Scientist: A lone phenylalanine sits among leucines at this site on the TrmB N-terminal domain-containing protein from Natrialbaceae. The binder is an 87-residue miniprotein.

Target: MLSETQQRSPTEIDPLPPELESSQGKLVYLFLESTGGATVTDLHRSLGMQKMAILSVLEALSAQGLVERTGTEYAPVAAN

Starting binder: PSIEEFLDADDEEDDEEDDERGKRALRRFIRRLLRFVRRLRRRRPSRILAVIIAYLEYKEEQIPNAPNARAYRRQIKRSVRDILARA

Backbone model:
């Protein structure tokens, strides 16, 4: 019924998955979702993160089932 | 007023003396930009604006680790412009 999101009337909308525990993870995931996918080079150039940090975040997101890799490109999991 | 106009209006980086004062100014800049982008997002929800907000929140968190406040501020402006260009 209406027991899931009541008592919440903030002006902020943050519907991120709760598995995103770090600010870097949130940032990378949102960027991938917004662009439909990106390479490590794209993330490095656009977000200014070190490539090692990007790879670590992508590994964590992949382990959580949130992103998938196709060749050099990472994208949010779009399959059901 | 656009985000690019906001960034252009903040074009005078003081050659500020010590890093402490520069980091305070940097935090002020980020918070002003965050407030502006959050206001824009409220009027027109956008995934790109959500990315910019998340980026700025992360960069604000990392200010203590910035080696040079002026370079960090310039990097932020460059990154925000690049994120916008992907829209």
């Amino acid at each position: 019924m209406l027991s899931e999101t009541q008592q919440r009337s903030p002006t902020e909308i943050d519907p991120l998955p709760p598995e995103l525990e770090s600010s870097q993870g949130k940032l990378v995931y949102l960027f991938l979702e917004s662009t439909g996918g990106a390479t490590v080079t794209d993330l490095h150039r656009s977000l200014g993160m070190q490539k090692m940090a990007i790879l670590s975040v992508l590994e964590a997101l992949s382990a959580q089932g949130l992103v998938e890799r196709t060749g050099t490109e990472y994208a949010p999991v779009a399959a059901n | 007023p656009s985000i690019e106009e906001f960034l252009d209006a903040d074009d005078e980086e003081d050659d500020e003396e010590d890093d402490e004062r520069g980091k305070r100014a940097l935090r002020r800049f980020i918070r002003r930009l965050l407030r502006f982008v959050r206001r824009l997002r409220r009027r027109r929800p956008s995934r790109i604006l959500a990315v910019i907000i998340a980026y700025l929140e992360y960069k604000e968190e990392q200010i203590p680790n910035a080696p040079n406040a002026r370079a960090y501020r310039r990097q932020i402006k460059r990154s925000v412009r690049d994120i916008l260009a992907r829209a």

How do they meet?

Colleague: The binder's third and fourth helices cover the target's Leu27, Leu30, Phe31 and Leu47, with hydrogen bonds around the edge. Every structure and binding effect here is predicted, as none of these binders has been made or assayed.

Scientist: The first variant has R41D and E61D. Binder Arg41 has no lasting target contact, while Glu61 hydrogen-bonds to the target's Ser23. What happens?

Colleague: Predicted binding is greatly reduced. Asp61, one carbon shorter, probably cannot reach Ser23, and binder Asp82 loses its bond to target Ser46. The charge reversal at 41 may also contribute.

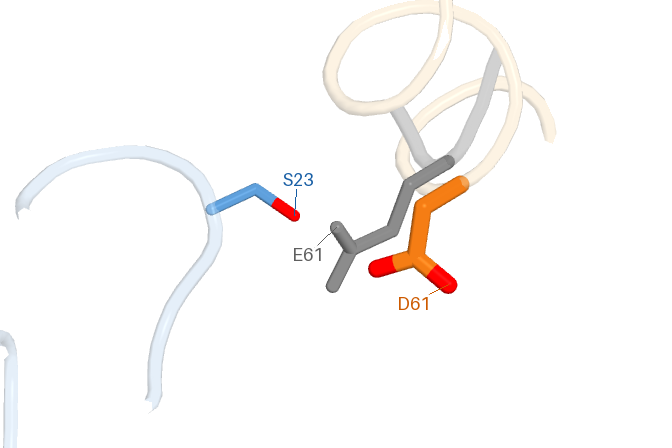
E61D beside target Ser23, with the old side chain gray, the new one orange and target residues blue. Each close-up shows one of several predicted models, with close polar atoms joined by dashes; the discussion ignores those that don't recur across predictions.

Scientist: What about Y55L and E57D? On the third helix, Tyr55 rests on target Leu27 and Leu47, and Glu57 grazes target Lys26.

Colleague: That variant is less likely to bind, by the model. The binder sits differently, with Leu55 keeping only Leu27 and Asp57 brushing target Ser23. The shift obscures either substitution's role.

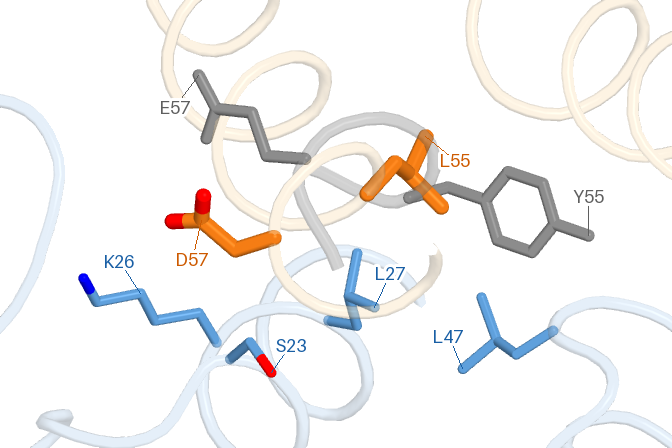
Y55L and E57D with target Ser23, Lys26, Leu27 and Leu47.

Scientist: And A50F with Y58S? Ala50 skims target Leu30. Tyr58 lies against target Ser23, Gln24 and Leu27, hydrogen-bonding to Gln24.

Colleague: Predicted binding falls sharply, and no reliable arrangement emerges. Serine probably cannot replace tyrosine's broad ring and distant hydroxyl, though Phe50 could also interfere.

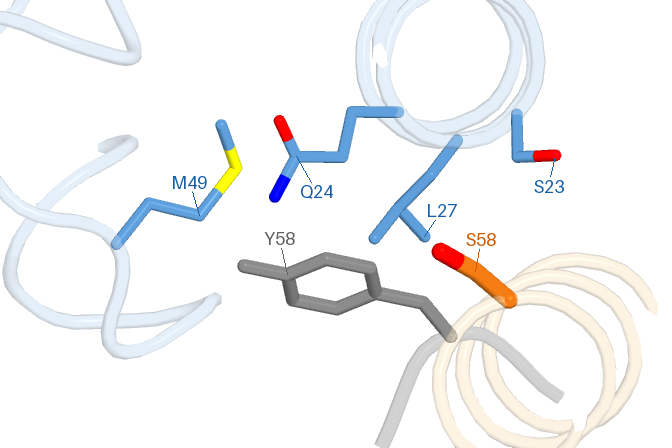
Y58S with target Ser23, Gln24 and Leu27.

Scientist: Suppose Ala50, at Leu30's edge, takes A50R, alongside P1Q at the binder's free tip?

Colleague: Predicted binding is improved, making this the running best. Arg50 lies along target Leu16 and Leu30 and hydrogen-bonds to the backbone of target Asp14. Gln1 makes no steady contact, so the gain probably comes from arginine's long stem and polar tip.

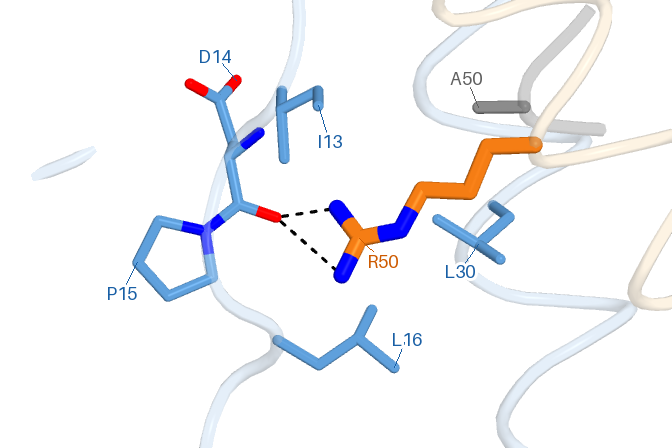
A50R with target Asp14, Leu16 and Leu30.

Scientist: From there, Y55W and Y58R? Both tyrosines touch target Leu27, with Tyr55 also meeting Leu47 and Tyr58 bonding to Gln24.

Colleague: The variant is much less likely to bind, by the model, and its placement is uncertain. Tryptophan may crowd the leucines, or arginine may poorly replace a flat ring.

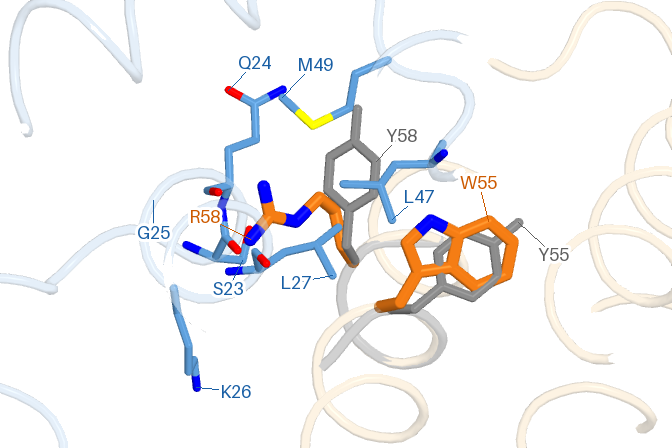
Y55W and Y58R, overlaid on the earlier pose, with target Gln24, Leu27 and Leu47.

Scientist: How do R47F and I83T fare? Binder Arg47 has no steady partner, and Ile83, on the fourth helix, presses against target Leu47.

Colleague: Predicted binding drops steeply, with no dependable docking. Smaller, polar threonine may cover that leucine poorly, although the new phenylalanine could share responsibility.

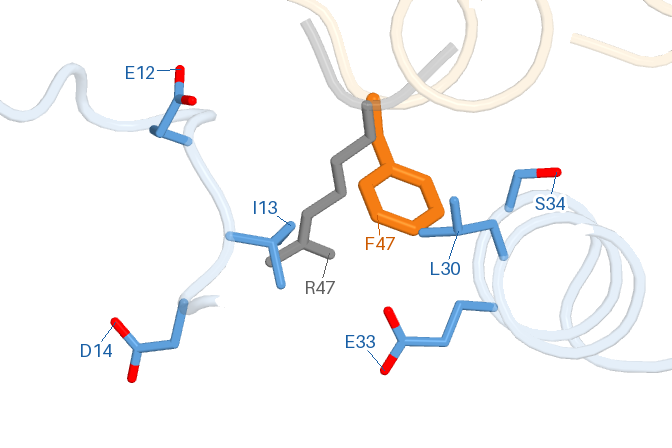
R47F near target Leu30, Glu33 and Ser34.

Scientist: Then R41K and A54Q? Arg41 stays clear of the target, while little Ala54 sits on its Leu27.

Colleague: Predicted binding is reduced. Lys41 grazes target Ile13, and Gln54 spreads over target Lys26, Leu27 and Leu30, but binder Tyr58 loses Leu27. The larger residue may displace a useful neighbor.

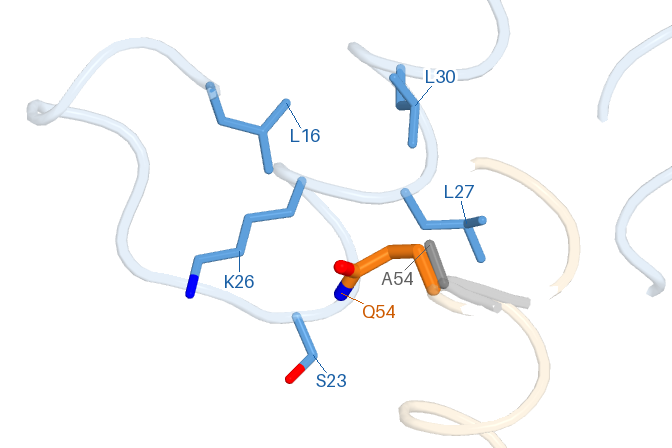
A54Q with target Lys26, Leu27 and Leu30.

Scientist: What of Y55F and S79T? Tyr55 covers target Leu27 and Leu47, and Ser79 hydrogen-bonds to the backbone of target Ser46.

Colleague: There is a large reduction in predicted binding. Phe55 keeps both leucines, but Thr79 merely brushes Ser46, and binder Asp82 loses its bond there too. Threonine's extra methyl may disturb this polar cluster.

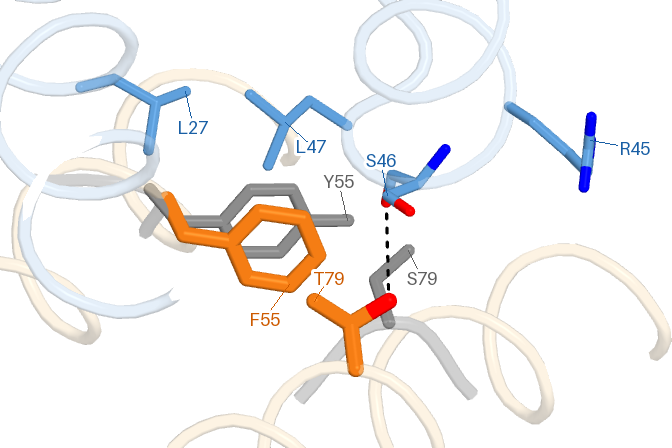
Y55F and S79T with target Leu27, Ser46 and Leu47.

Scientist: Consider R50Q and R86K. Arg50 engages target Asp14, Leu16 and Leu30. Arg86 rests on target Phe31 and bonds to Ser46, near the like-charged Arg45.

Colleague: By the model, this variant is far less likely to bind. Gln50 only skims Leu30, and Lys86 keeps Phe31 without the hydrogen bond. Lost reach at either position could explain it.

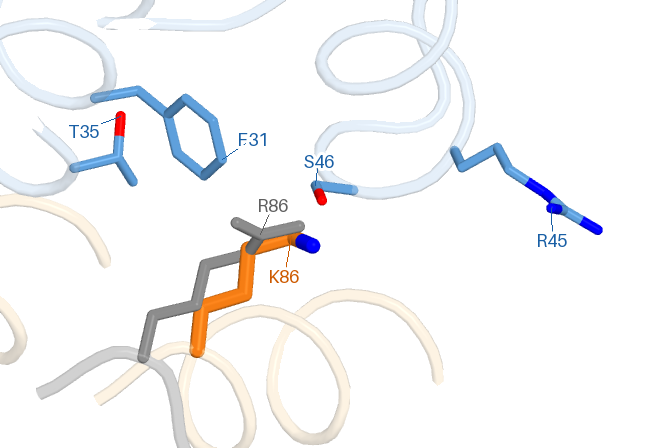
R86K with target Phe31, Arg45 and Ser46.

Scientist: And Y55N with N65R? Tyr55 still spans target Leu27 and Leu47, while Asn65 has no lasting contact.

Colleague: Predicted binding is improved, and both substitutions join the running best. Asn55 keeps Leu27, Arg65 finds no steady partner, and binder Lys59 gains a hydrogen bond to target Leu47's backbone. Perhaps asparagine makes room for lysine, but leucine is also smaller than tyrosine and its variant fared worse, so size alone is no explanation.

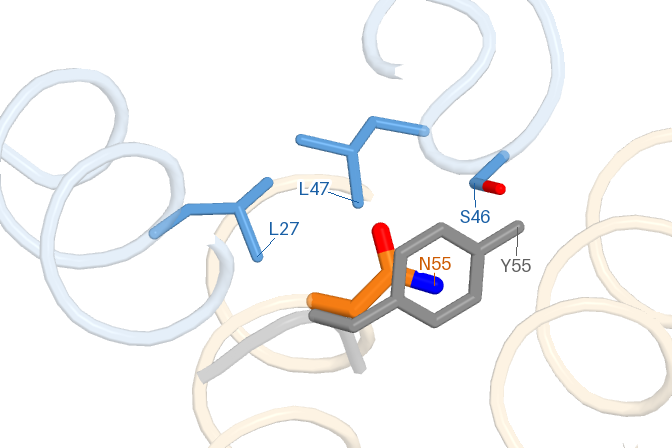
Y55N with target Leu27, Ser46 and Leu47.

Scientist: What do V51F and A54L do? Val51 nestles against target Leu30 and Phe31, and Ala54 against Leu27.

Colleague: They greatly reduce predicted binding, leaving no trustworthy pose. Both add bulk where the helices meet closely, so crowding seems likely.

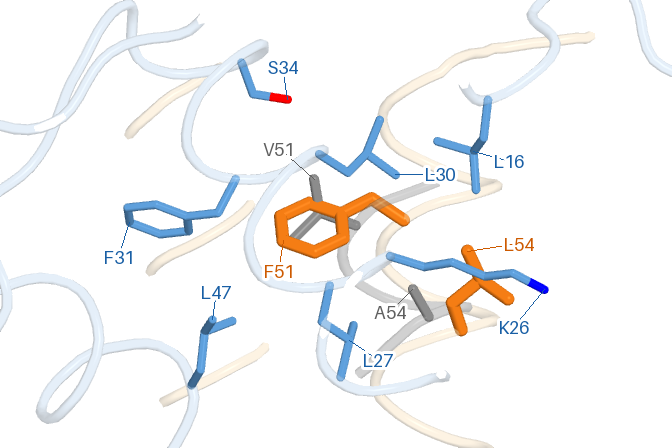
V51F and A54L with target Leu27, Leu30 and Phe31.

Scientist: How about R50E and D82N? Arg50 now lies against target Asp14 and Leu30, while Asp82 touches and hydrogen-bonds to target Ser46.

Colleague: The model makes this variant less likely to bind. Glu50 trades Asp14 for target Ile13, possibly through charge repulsion. Asn82 still touches Ser46 but bonds to target Arg45's backbone instead.

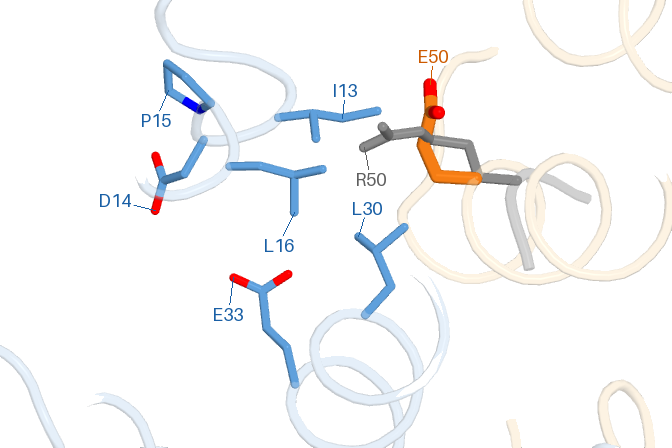
R50E with target Ile13, Asp14 and Leu30.

Scientist: And I48Q plus I83S? Ile48 grazes target Ser34, and Ile83 covers target Leu47.

Colleague: Predicted binding is much reduced. Neither replacement holds a contact, binder Ser79 and Asp82 lose their bonds to Ser46, and Arg50 leaves Asp14. Ile83's nonpolar packing may brace its polar neighbors.

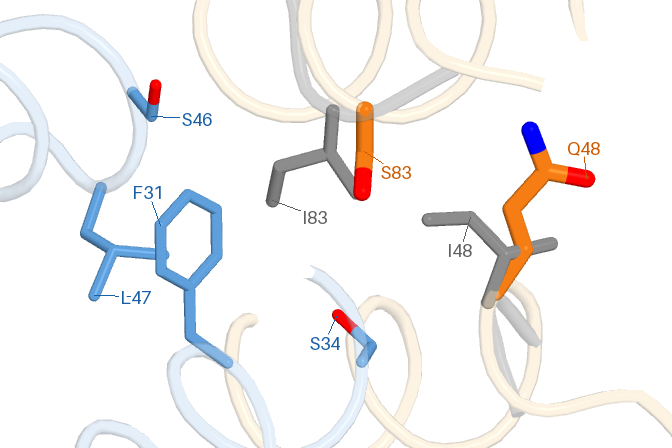
I48Q and I83S with target Ser34, Ser46 and Leu47.

Scientist: What if D82N, replacing that partner of target Ser46, comes with E12A, in a binder loop without steady contacts?

Colleague: Predicted binding is essentially unchanged, so the running best stands. Asn82 again bonds to Arg45's backbone, apparently a fair exchange. That points to R50E as the earlier liability.

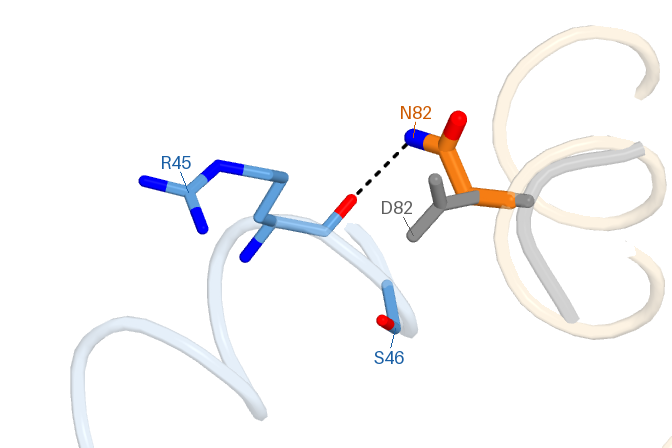
D82N with target Arg45 and Ser46.

Scientist: And D82N with R86Q? Both original residues bond to target Ser46, and Arg86 also rests on target Phe31.

Colleague: The variant is about as likely to bind, by the model, and is not kept. Gln86 retains Phe31 and Asn82 finds Arg45's backbone, though the Ser46 bonds, including Ser79's, and Arg50's contact with Asp14 disappear. Those bonds seem dispensable here, so their loss alone may not explain the earlier drops.

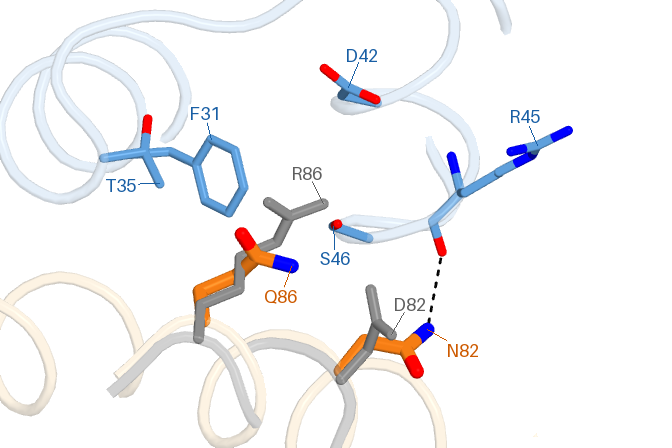
D82N and R86Q with target Phe31, Arg45 and Ser46.

Scientist: What about K59R and I83L? Lys59 bonds to target Leu47's backbone, and Ile83 lies against the same leucine.

Colleague: Predicted binding is strongly reduced. Arg59 keeps the bond and Leu83 adds target Phe31, but binder Ser79 and Asp82 lose their hold on Ser46. Leucine's different branching may shift the fourth helix.

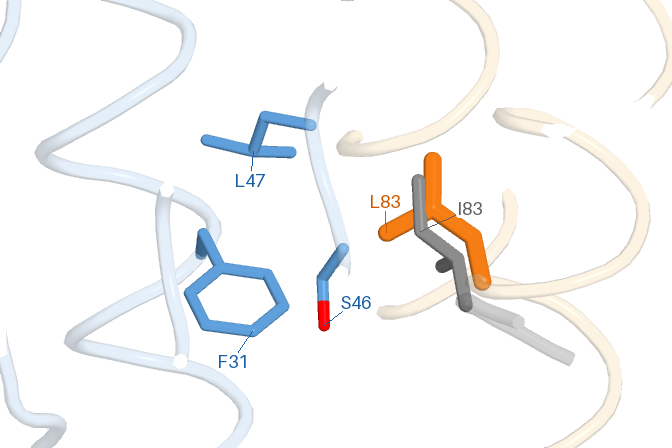
I83L with target Phe31, Ser46 and Leu47.

Scientist: Which design is best overall?

Colleague: The one carrying P1Q, A50R, Y55N and N65R. It is far more likely to bind than the start, by the model, and its interface is confidently predicted.

Final binder: QSIEEFLDADDEEDDEEDDERGKRALRRFIRRLLRFVRRLRRRRPSRILRVIIANLEYKEEQIPRAPNARAYRRQIKRSVRDILARA

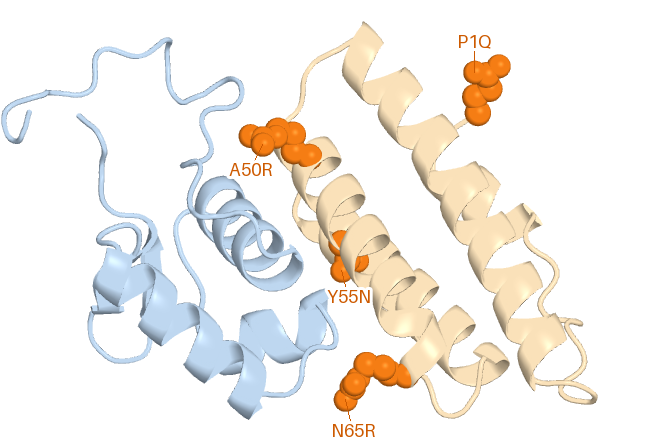
The final complex, with the target pale blue, the binder pale orange and substituted side chains as orange spheres.

Scientist: So what does this target want?

Colleague: The predictions favor a snug fit over its Leu27, Leu30, Phe31 and Leu47, using compact Val51 and Ala54, Tyr58's ring and branched Ile83. Around that core, they favor long, positive Arg50 near target Asp14, and Asn55 alongside Lys59's bond to the target backbone. The binder's Glu57 pairs with target Lys26, Glu61 reaches Ser23, and small Ser79 fits beside Ser46. Positions 82 and 86 appear to accept neutral amides.

Since the substitutions come in pairs, single-residue lessons remain inferences. The predictions argue against bulk at 51 and 54, an acid at 50, losing the ring at 58, shortening 61, adding a branch at 79, and shrinking or reshaping 83.